Antibody Fv variants against the hydrogenase assembly chaperone HypC/HupF

The starting design is an antibody Fv that sets loops from both chains against the strands and connecting loops of the bacterial chaperone HypC/HupF. Nothing here has been assayed: all structures and effects on binding are a model's predictions.

Target: MCLAIPAKLIRVDEQMGTVDVDGIRRDVSLLLLQDAKIGDYLIVHAGFAIHSVDEAEALASLQLLRQMAALPEAQKP

Starting design: VH: QVQLVQSGAEVKKPGSSVKVSCKASGYTSTDQRISWVRQAPGQGLEYLGIIAIEYDKTNYNEKFKGRVTITADKSTSTAYMELSSLRSEDTAVYYCARELGYDLFVSDYMEVWGQGTMVTVSS VL: DVVMTQSPLSLPVTLGQPASISCRSSQSVQFSEGKNYLYWFQQRPGQSPRRLIYEASNRSSGVPDRFSGSGSGTDFTLKISRVEAEDVGVYYCMQALHSPLTFGQGTKLEIK

Folding the sequences together gives this model.
Amino acid sequence: MCLAIPAKLIRVDEQMGTVDVDGIRRDVSLLLLQDAKIGDYLIVHAGFAIHSVDEAEALASLQLLRQMAALPEAQKP
Amino acid sequence: QVQLVQSGAEVKKPGSSVKVSCKASGYTSTDQRISWVRQAPGQGLEYLGIIAIEYDKTNYNEKFKGRVTITADKSTSTAYMELSSLRSEDTAVYYCARELGYDLFVSDYMEVWGQGTMVTVSS
Amino acid sequence: DVVMTQSPLSLPVTLGQPASISCRSSQSVQFSEGKNYLYWFQQRPGQSPRRLIYEASNRSSGVPDRFSGSGSGTDFTLKISRVEAEDVGVYYCMQALHSPLTFGQGTKLEIK
């Protein structure tokens, strides 16, 4: 819950949207973030989009997460 | 187990304001969303708005925007609904309700309800 | 606002018999050919509402299996297979796809 994984907004219909998280699509409520647009990276909590993040920040966060997942078992602490 | 406990009944004069509280107990989740709904005597249910307590983010039914203010104190897990410029037609029971969502992407509504707060507006 | 229309508004039922309540929305409450954001609530006399059904067909925790929900898009039904005395009260549908969230006008179930 505390890990902020940016989710890319790929569909919007008023207060509902679809986000993509590494190829997995999920519904999200936009009720609390009504200015969200397709292409935005959103922080989602309990099914609601809370705020957007800058694309560069989102991509940097995703790159870091991918680097962590790619570490061999012998190198992980 | 989550319980929502609301403040007590109020009698108010037209033109004044009322502030109803809703405290979540028995649970320490930080991702609390509290919805507010009212019910005039003998009438149906009417949505007022919602707050995400941790983020202080709100959405209001446009019908009440300008008269309703929803706030929260996350340190006490308490939400508040204030209705201003009261009229006799605002006489109703005011309920709070919350979700018990556990999944990051699951949105849900009004699974747990408070006991209600009767607000009577009369001269 | 999306209008939720319930039928009937008054429903007298004999104990042990089935009951059925219709809810129709003025706009679809189904998102992306997926979930239907339609909810059912029961309000017993003198009590707070209690959620019975979420997302059209899923029973909330603790709700007896004699309650079931069905439907999609704009037409939804709540069924009680065998009405018991404690089922007396008012039943509301609600949609949560469109802002603001809106309720039906209620169906009063009574034992005759």

Residues are numbered sequentially along each chain, without an antibody numbering scheme. The heavy chain covers a largely nonpolar surface that includes target Leu31, Val44, Phe48 and Ile50, while its CDR-H3 backbone hydrogen-bonds to that of target Ala46 and Gly47. The light chain lies over target Met16 and its polar neighbours Arg11, Asp13, Gln15 and Asp27. Each variant is made from, and compared with, the best design so far, called the working design.

The first variant has methionine in place of light-chain His98, a CDR-L3 residue that grazes target Glu14 and Gln15. Predicted binding is about the same, and the starting design stays. Methionine is just as peripheral, while light-chain Ser32 switches its hydrogen bond from target Arg11 to Asp27.

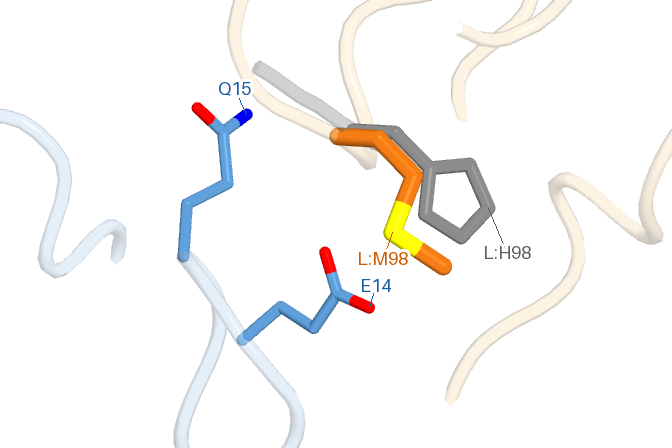
Methionine (orange) in place of light-chain His98 (gray), with target Glu14 and Gln15 (blue). In every panel, a dashed line is a polar contact in that particular model; some don't hold up in repeat predictions, and the text doesn't count them.

In CDR-H3, isoleucine in place of heavy-chain Leu104 comes with threonine in place of heavy-chain Val106. Leu104 makes the backbone hydrogen bonds to target Ala46 and Gly47, which Val106 only skims. Expected affinity hardly moves, and neither is kept. The contacts persist, probably because backbone pairing can accommodate either leucine or isoleucine.

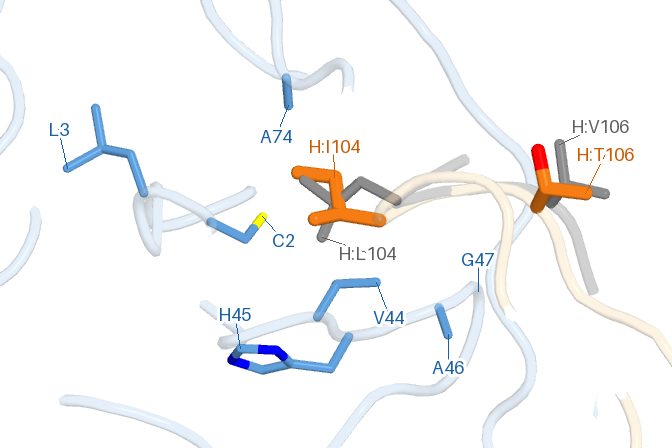
Isoleucine and threonine in place of heavy-chain Leu104 and Val106, with target Val44 through Gly47.

Phenylalanine in place of heavy-chain Tyr55 removes the hydroxyl from a CDR-H2 residue that hydrogen-bonds to target His45 and rests against His45 and Ile50. The variant performs comparably in silico, so tyrosine stays. The ring keeps its packing, suggesting that the lost hydrogen bond adds little.

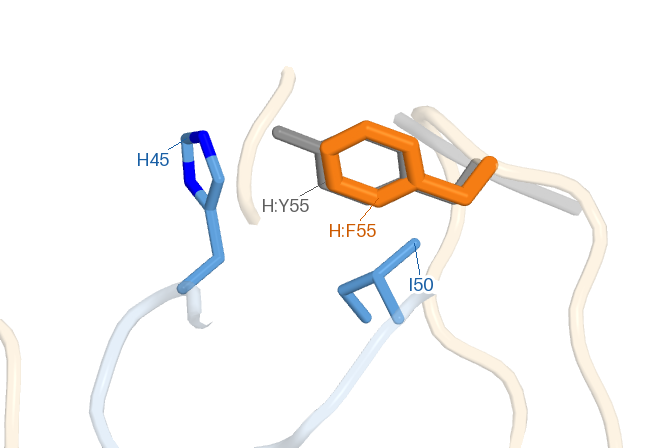
Phenylalanine in place of heavy-chain Tyr55, with target His45 and Ile50.

Also in CDR-H2, tyrosine goes in place of heavy-chain Asn59, which touches target Leu31 and hydrogen-bonds to its backbone. This is predicted to boost binding, and it enters the working design. Tyrosine gives up the hydrogen bond but still lies against Leu31, whose nonpolar side chain may be better covered by a ring than by a small amide.

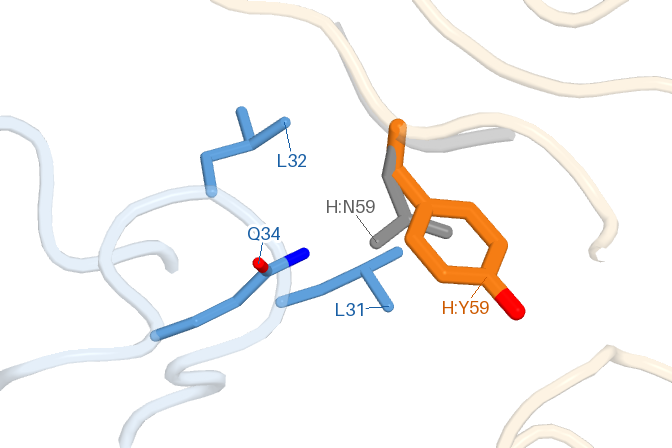
Tyrosine in place of heavy-chain Asn59, with target Leu31, Leu32 and Gln34.

Threonine in place of heavy-chain Val106 is next tried alone, at the fringe of target Ala46 and Gly47. Predicted binding is essentially unchanged, and valine remains. The similarly shaped threonine engages the target just as little, although heavy-chain Asp31 loses its hydrogen bond to target His45.

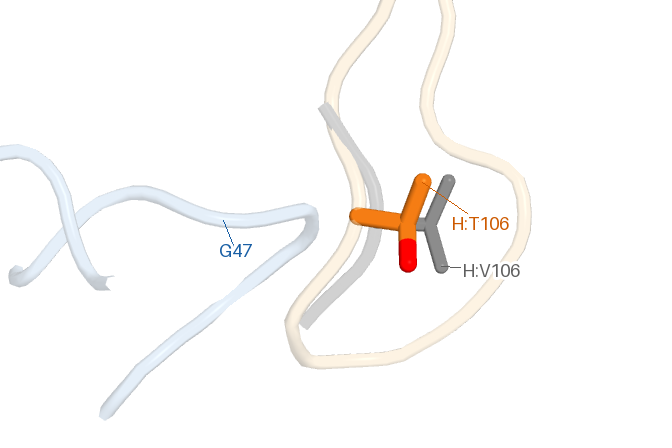
Threonine in place of heavy-chain Val106, with target Gly47.

Another variant pairs aspartate in place of heavy-chain Ser107 with phenylalanine in place of light-chain Tyr37. The CDR-H3 serine touches target Phe48, while the CDR-L1 tyrosine meets target Met16 and hydrogen-bonds to Asp27. The pair is expected to reduce affinity and is dropped. Aspartate loses the Phe48 contact, and phenylalanine keeps Met16 but loses Asp27, which now forms a salt bridge with light-chain Lys35. Either a charge beside nonpolar surface or the missing hydroxyl could be responsible.

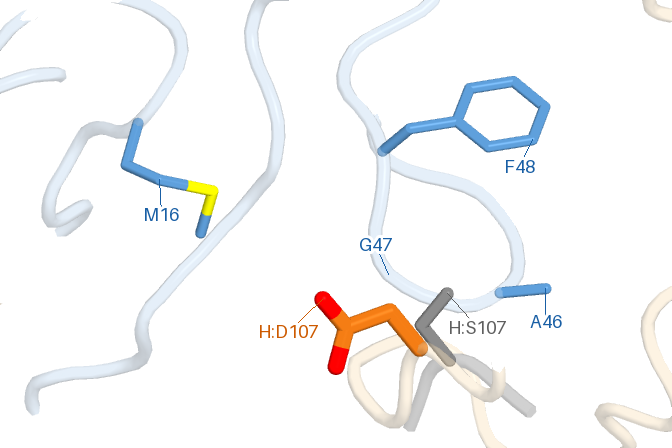
Aspartate in place of heavy-chain Ser107, with target Met16, Ala46, Gly47 and Phe48.

Tyrosine in place of heavy-chain Lys57 changes a CDR-H2 residue lying against target Leu32. By the model, this variant is far less likely to bind, and lysine stays. The complex cannot be placed reliably, so there are no new contacts to explain the result.

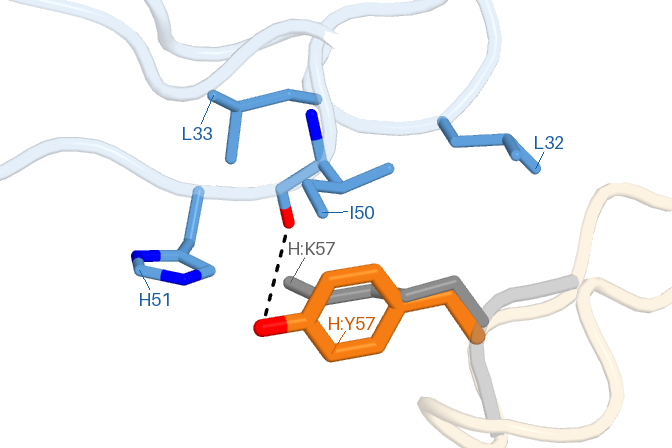
Tyrosine in place of heavy-chain Lys57, with target Leu32, Leu33, Ile50 and His51.

Lysine in place of heavy-chain Arg33 is combined with proline in place of light-chain Ser99. The CDR-H1 arginine hydrogen-bonds to the backbone of target His45 and Ala46 and leans on Phe48; the CDR-L3 serine makes a backbone hydrogen bond to target Gln15. The variant underperforms in silico and is set aside. Lysine retains the Ala46 bond and Phe48 contact but loses the His45 bond. Proline, which has no backbone NH, trades its position's hydrogen bond for packing against target Gln15 and Leu31. The cost cannot be assigned to either alone.

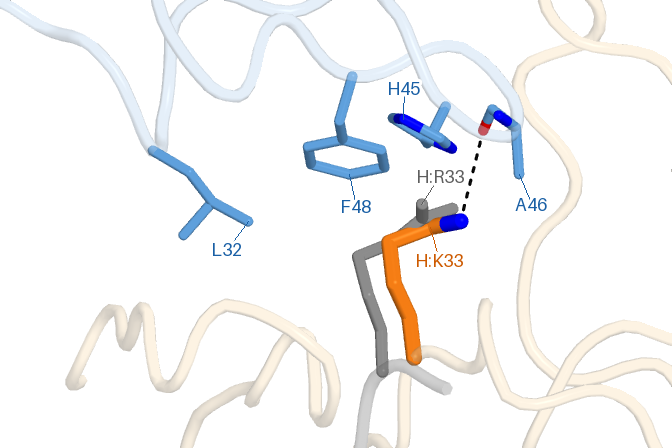
Lysine in place of heavy-chain Arg33, with target His45, Ala46 and Phe48.

Methionine in place of heavy-chain Tyr59 exchanges the ring on target Leu31 for a flexible chain. Predicted binding is much weaker, so tyrosine is retained. No trustworthy bound arrangement emerges, but the outcome suggests that nonpolar character alone is insufficient here.

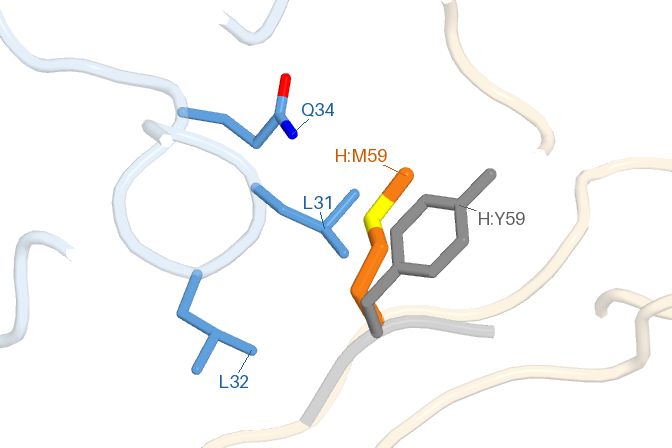
Methionine in place of heavy-chain Tyr59, with target Leu31, Leu32 and Gln34.

Glycine in place of heavy-chain Asp103 removes a CDR-H3 side chain that only brushes target Arg26, Ala46 and Gly47. Expected affinity is similar, and the replacement is not adopted. Glycine gains a backbone hydrogen bond with Ala46, perhaps offset by greater loop flexibility.

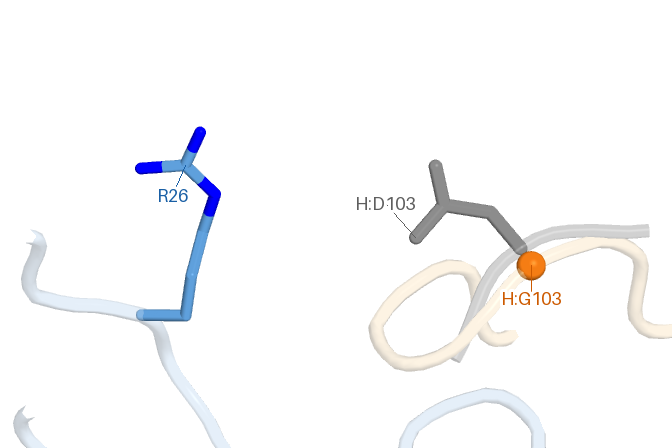
Glycine in place of heavy-chain Asp103, with target Arg26.

Leucine in place of heavy-chain Ser107 enlarges the side chain next to target Phe48. It is expected to enhance affinity and joins the working design. Leucine reaches target Met16, Ser29 and Gly47 as well as Phe48, and heavy-chain Ile50 now meets Phe48 too. Filling this largely nonpolar space probably outweighs the loss of the hydrogen bond between light-chain Ser99 and target Gln15.

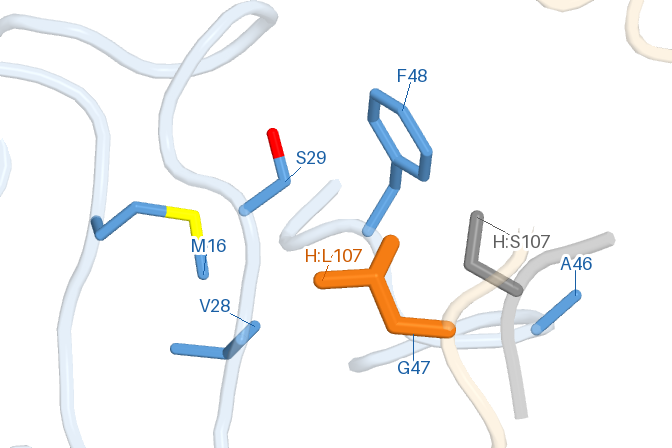
Leucine in place of heavy-chain Ser107, with target Met16, Ser29, Gly47 and Phe48.

In CDR-L1, histidine goes in place of light-chain Phe31, which covers target Met16, Gly17 and Asp27. This is predicted to diminish binding, and phenylalanine stays. Histidine hydrogen-bonds to target Asp13 and Asp27 but no longer covers Gly17. The new bonds may not repay the cost of stripping water from polar groups and shrinking the ring.

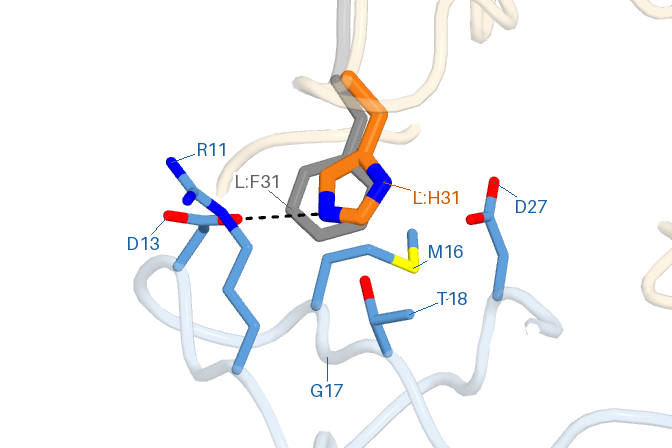
Histidine in place of light-chain Phe31, with target Asp13, Met16, Gly17 and Asp27.

Isoleucine in place of heavy-chain Leu104 returns, now with aspartate in place of heavy-chain Val106. Leu104 touches target His45 and pairs with the backbone of Ala46 and Gly47, while Val106 sits at their margin. The variant is about as likely to bind, by the model, and is not kept. Isoleucine shifts its packing to target Val44 with the backbone bonds intact. Aspartate stays marginal, which probably explains why its charge is tolerated.

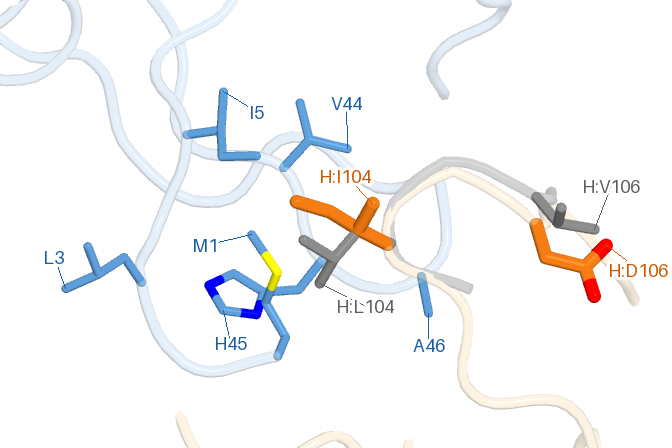
Isoleucine and aspartate in place of heavy-chain Leu104 and Val106, with target Val44, His45 and Ala46.

Tyrosine in place of heavy-chain Phe105 accompanies asparagine in place of heavy-chain Leu107. Phe105 nestles against target Val21, Arg26 and Val44, and Leu107 spans target Met16, Ser29, Gly47 and Phe48. Predicted binding is weaker, and both are discarded. Tyrosine exchanges target Val21 for Val19, while asparagine holds only Phe48. Lost packing at position 107 is a plausible cause, though the added hydroxyl may contribute.

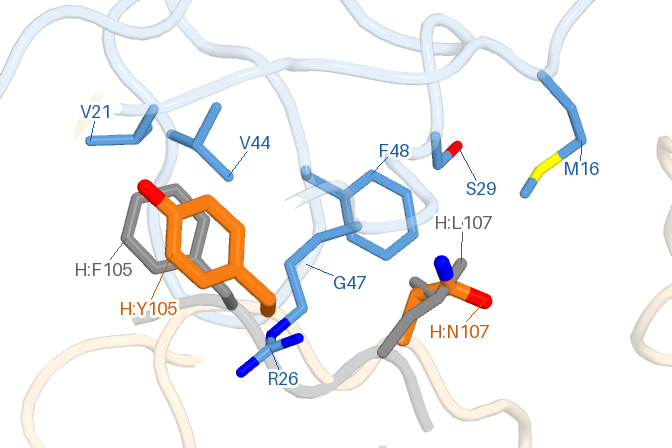
Tyrosine and asparagine in place of heavy-chain Phe105 and Leu107, with target Met16, Val21, Arg26, Val44 and Phe48.

Valine in place of heavy-chain Arg33 comes with lysine in place of light-chain Leu97. The arginine bonds to the backbone of target His45 and Ala46 and touches Phe48; the CDR-L3 leucine touches target Met16 and makes a backbone hydrogen bond to Gln15. The pair outperforms the working design in silico, and both are carried forward. Valine keeps only the Phe48 contact, whereas lysine preserves leucine's contacts and adds a salt bridge with target Asp13. That charge pairing may drive the gain, but neither replacement is tested alone.

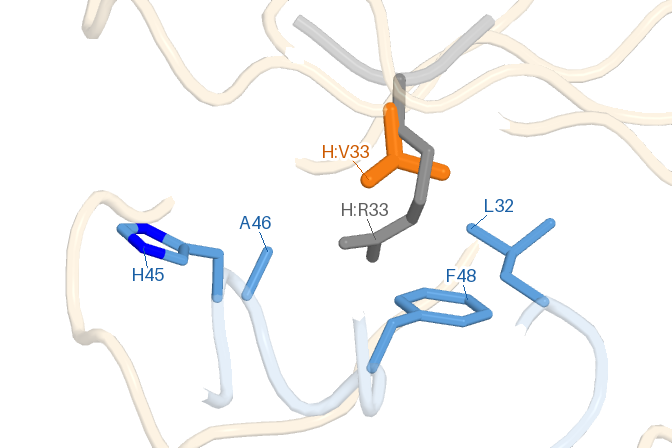
Valine in place of heavy-chain Arg33, with target His45, Ala46 and Phe48.

Glycine in place of heavy-chain Leu100 trims a CDR-H3 residue that has no consistent contact with the target. Predicted binding is about level, and leucine remains. Glycine lightly brushes target Ala46 and Phe48. Heavy-chain Glu99 takes over from heavy-chain Tyr109 against Phe48, and heavy-chain Leu107 trades target Met16 and Ser29 for Val28, shifts that may roughly cancel.

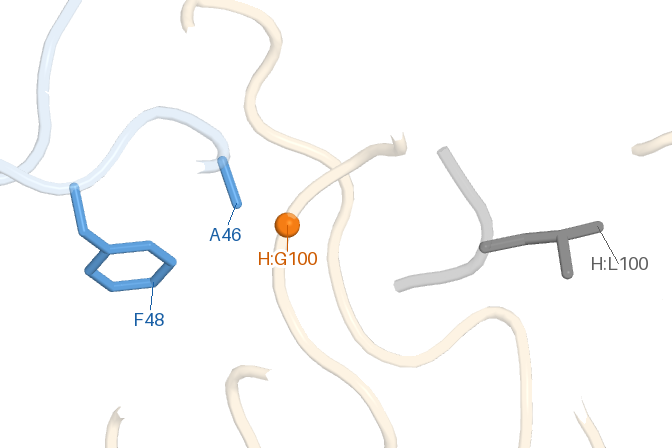
Glycine in place of heavy-chain Leu100, with the old binder laid onto the new pose beside target Ala46 and Phe48.

The best design overall carries heavy-chain Val33, Tyr59 and Leu107 and light-chain Lys97. Its predicted binding is far stronger than that of the starting design, and its interface is modelled with confidence.

Final design: VH: QVQLVQSGAEVKKPGSSVKVSCKASGYTSTDQVISWVRQAPGQGLEYLGIIAIEYDKTYYNEKFKGRVTITADKSTSTAYMELSSLRSEDTAVYYCARELGYDLFVLDYMEVWGQGTMVTVSS VL: DVVMTQSPLSLPVTLGQPASISCRSSQSVQFSEGKNYLYWFQQRPGQSPRRLIYEASNRSSGVPDRFSGSGSGTDFTLKISRVEAEDVGVYYCMQAKHSPLTFGQGTKLEIK

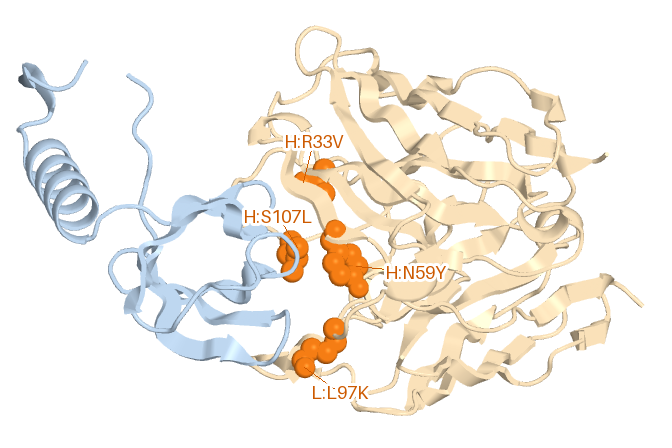
The final complex, with the target pale blue, the binder pale orange and side chains that differ from the start as orange spheres.

The predictions favor nonpolar cover around target Met16, Phe48 and Leu31. On the heavy chain, that means leucine at 107 and a tyrosine ring at 59, with Lys57 retained against target Leu32 and Phe105 against target Val21 and Val44. Heavy-chain position 104 supplies backbone pairing with either leucine or isoleucine, position 55 accepts tyrosine or phenylalanine, and the peripheral 106 tolerates even a charge. On the light chain, they favor phenylalanine at 31 and a lysine at 97 facing target Asp13, the latter in combination with valine at heavy-chain 33.

They disfavor tyrosine at heavy-chain 57 and methionine at heavy-chain 59 most strongly, and also histidine at light-chain 31. With less certainty, because the replacements come in pairs, they argue against heavy-chain Asp107, Asn107, Tyr105 and Lys33, and light-chain Phe37 and Pro99. On this surface, the model tends to reward well-fitted packing more than an extra hydrogen bond.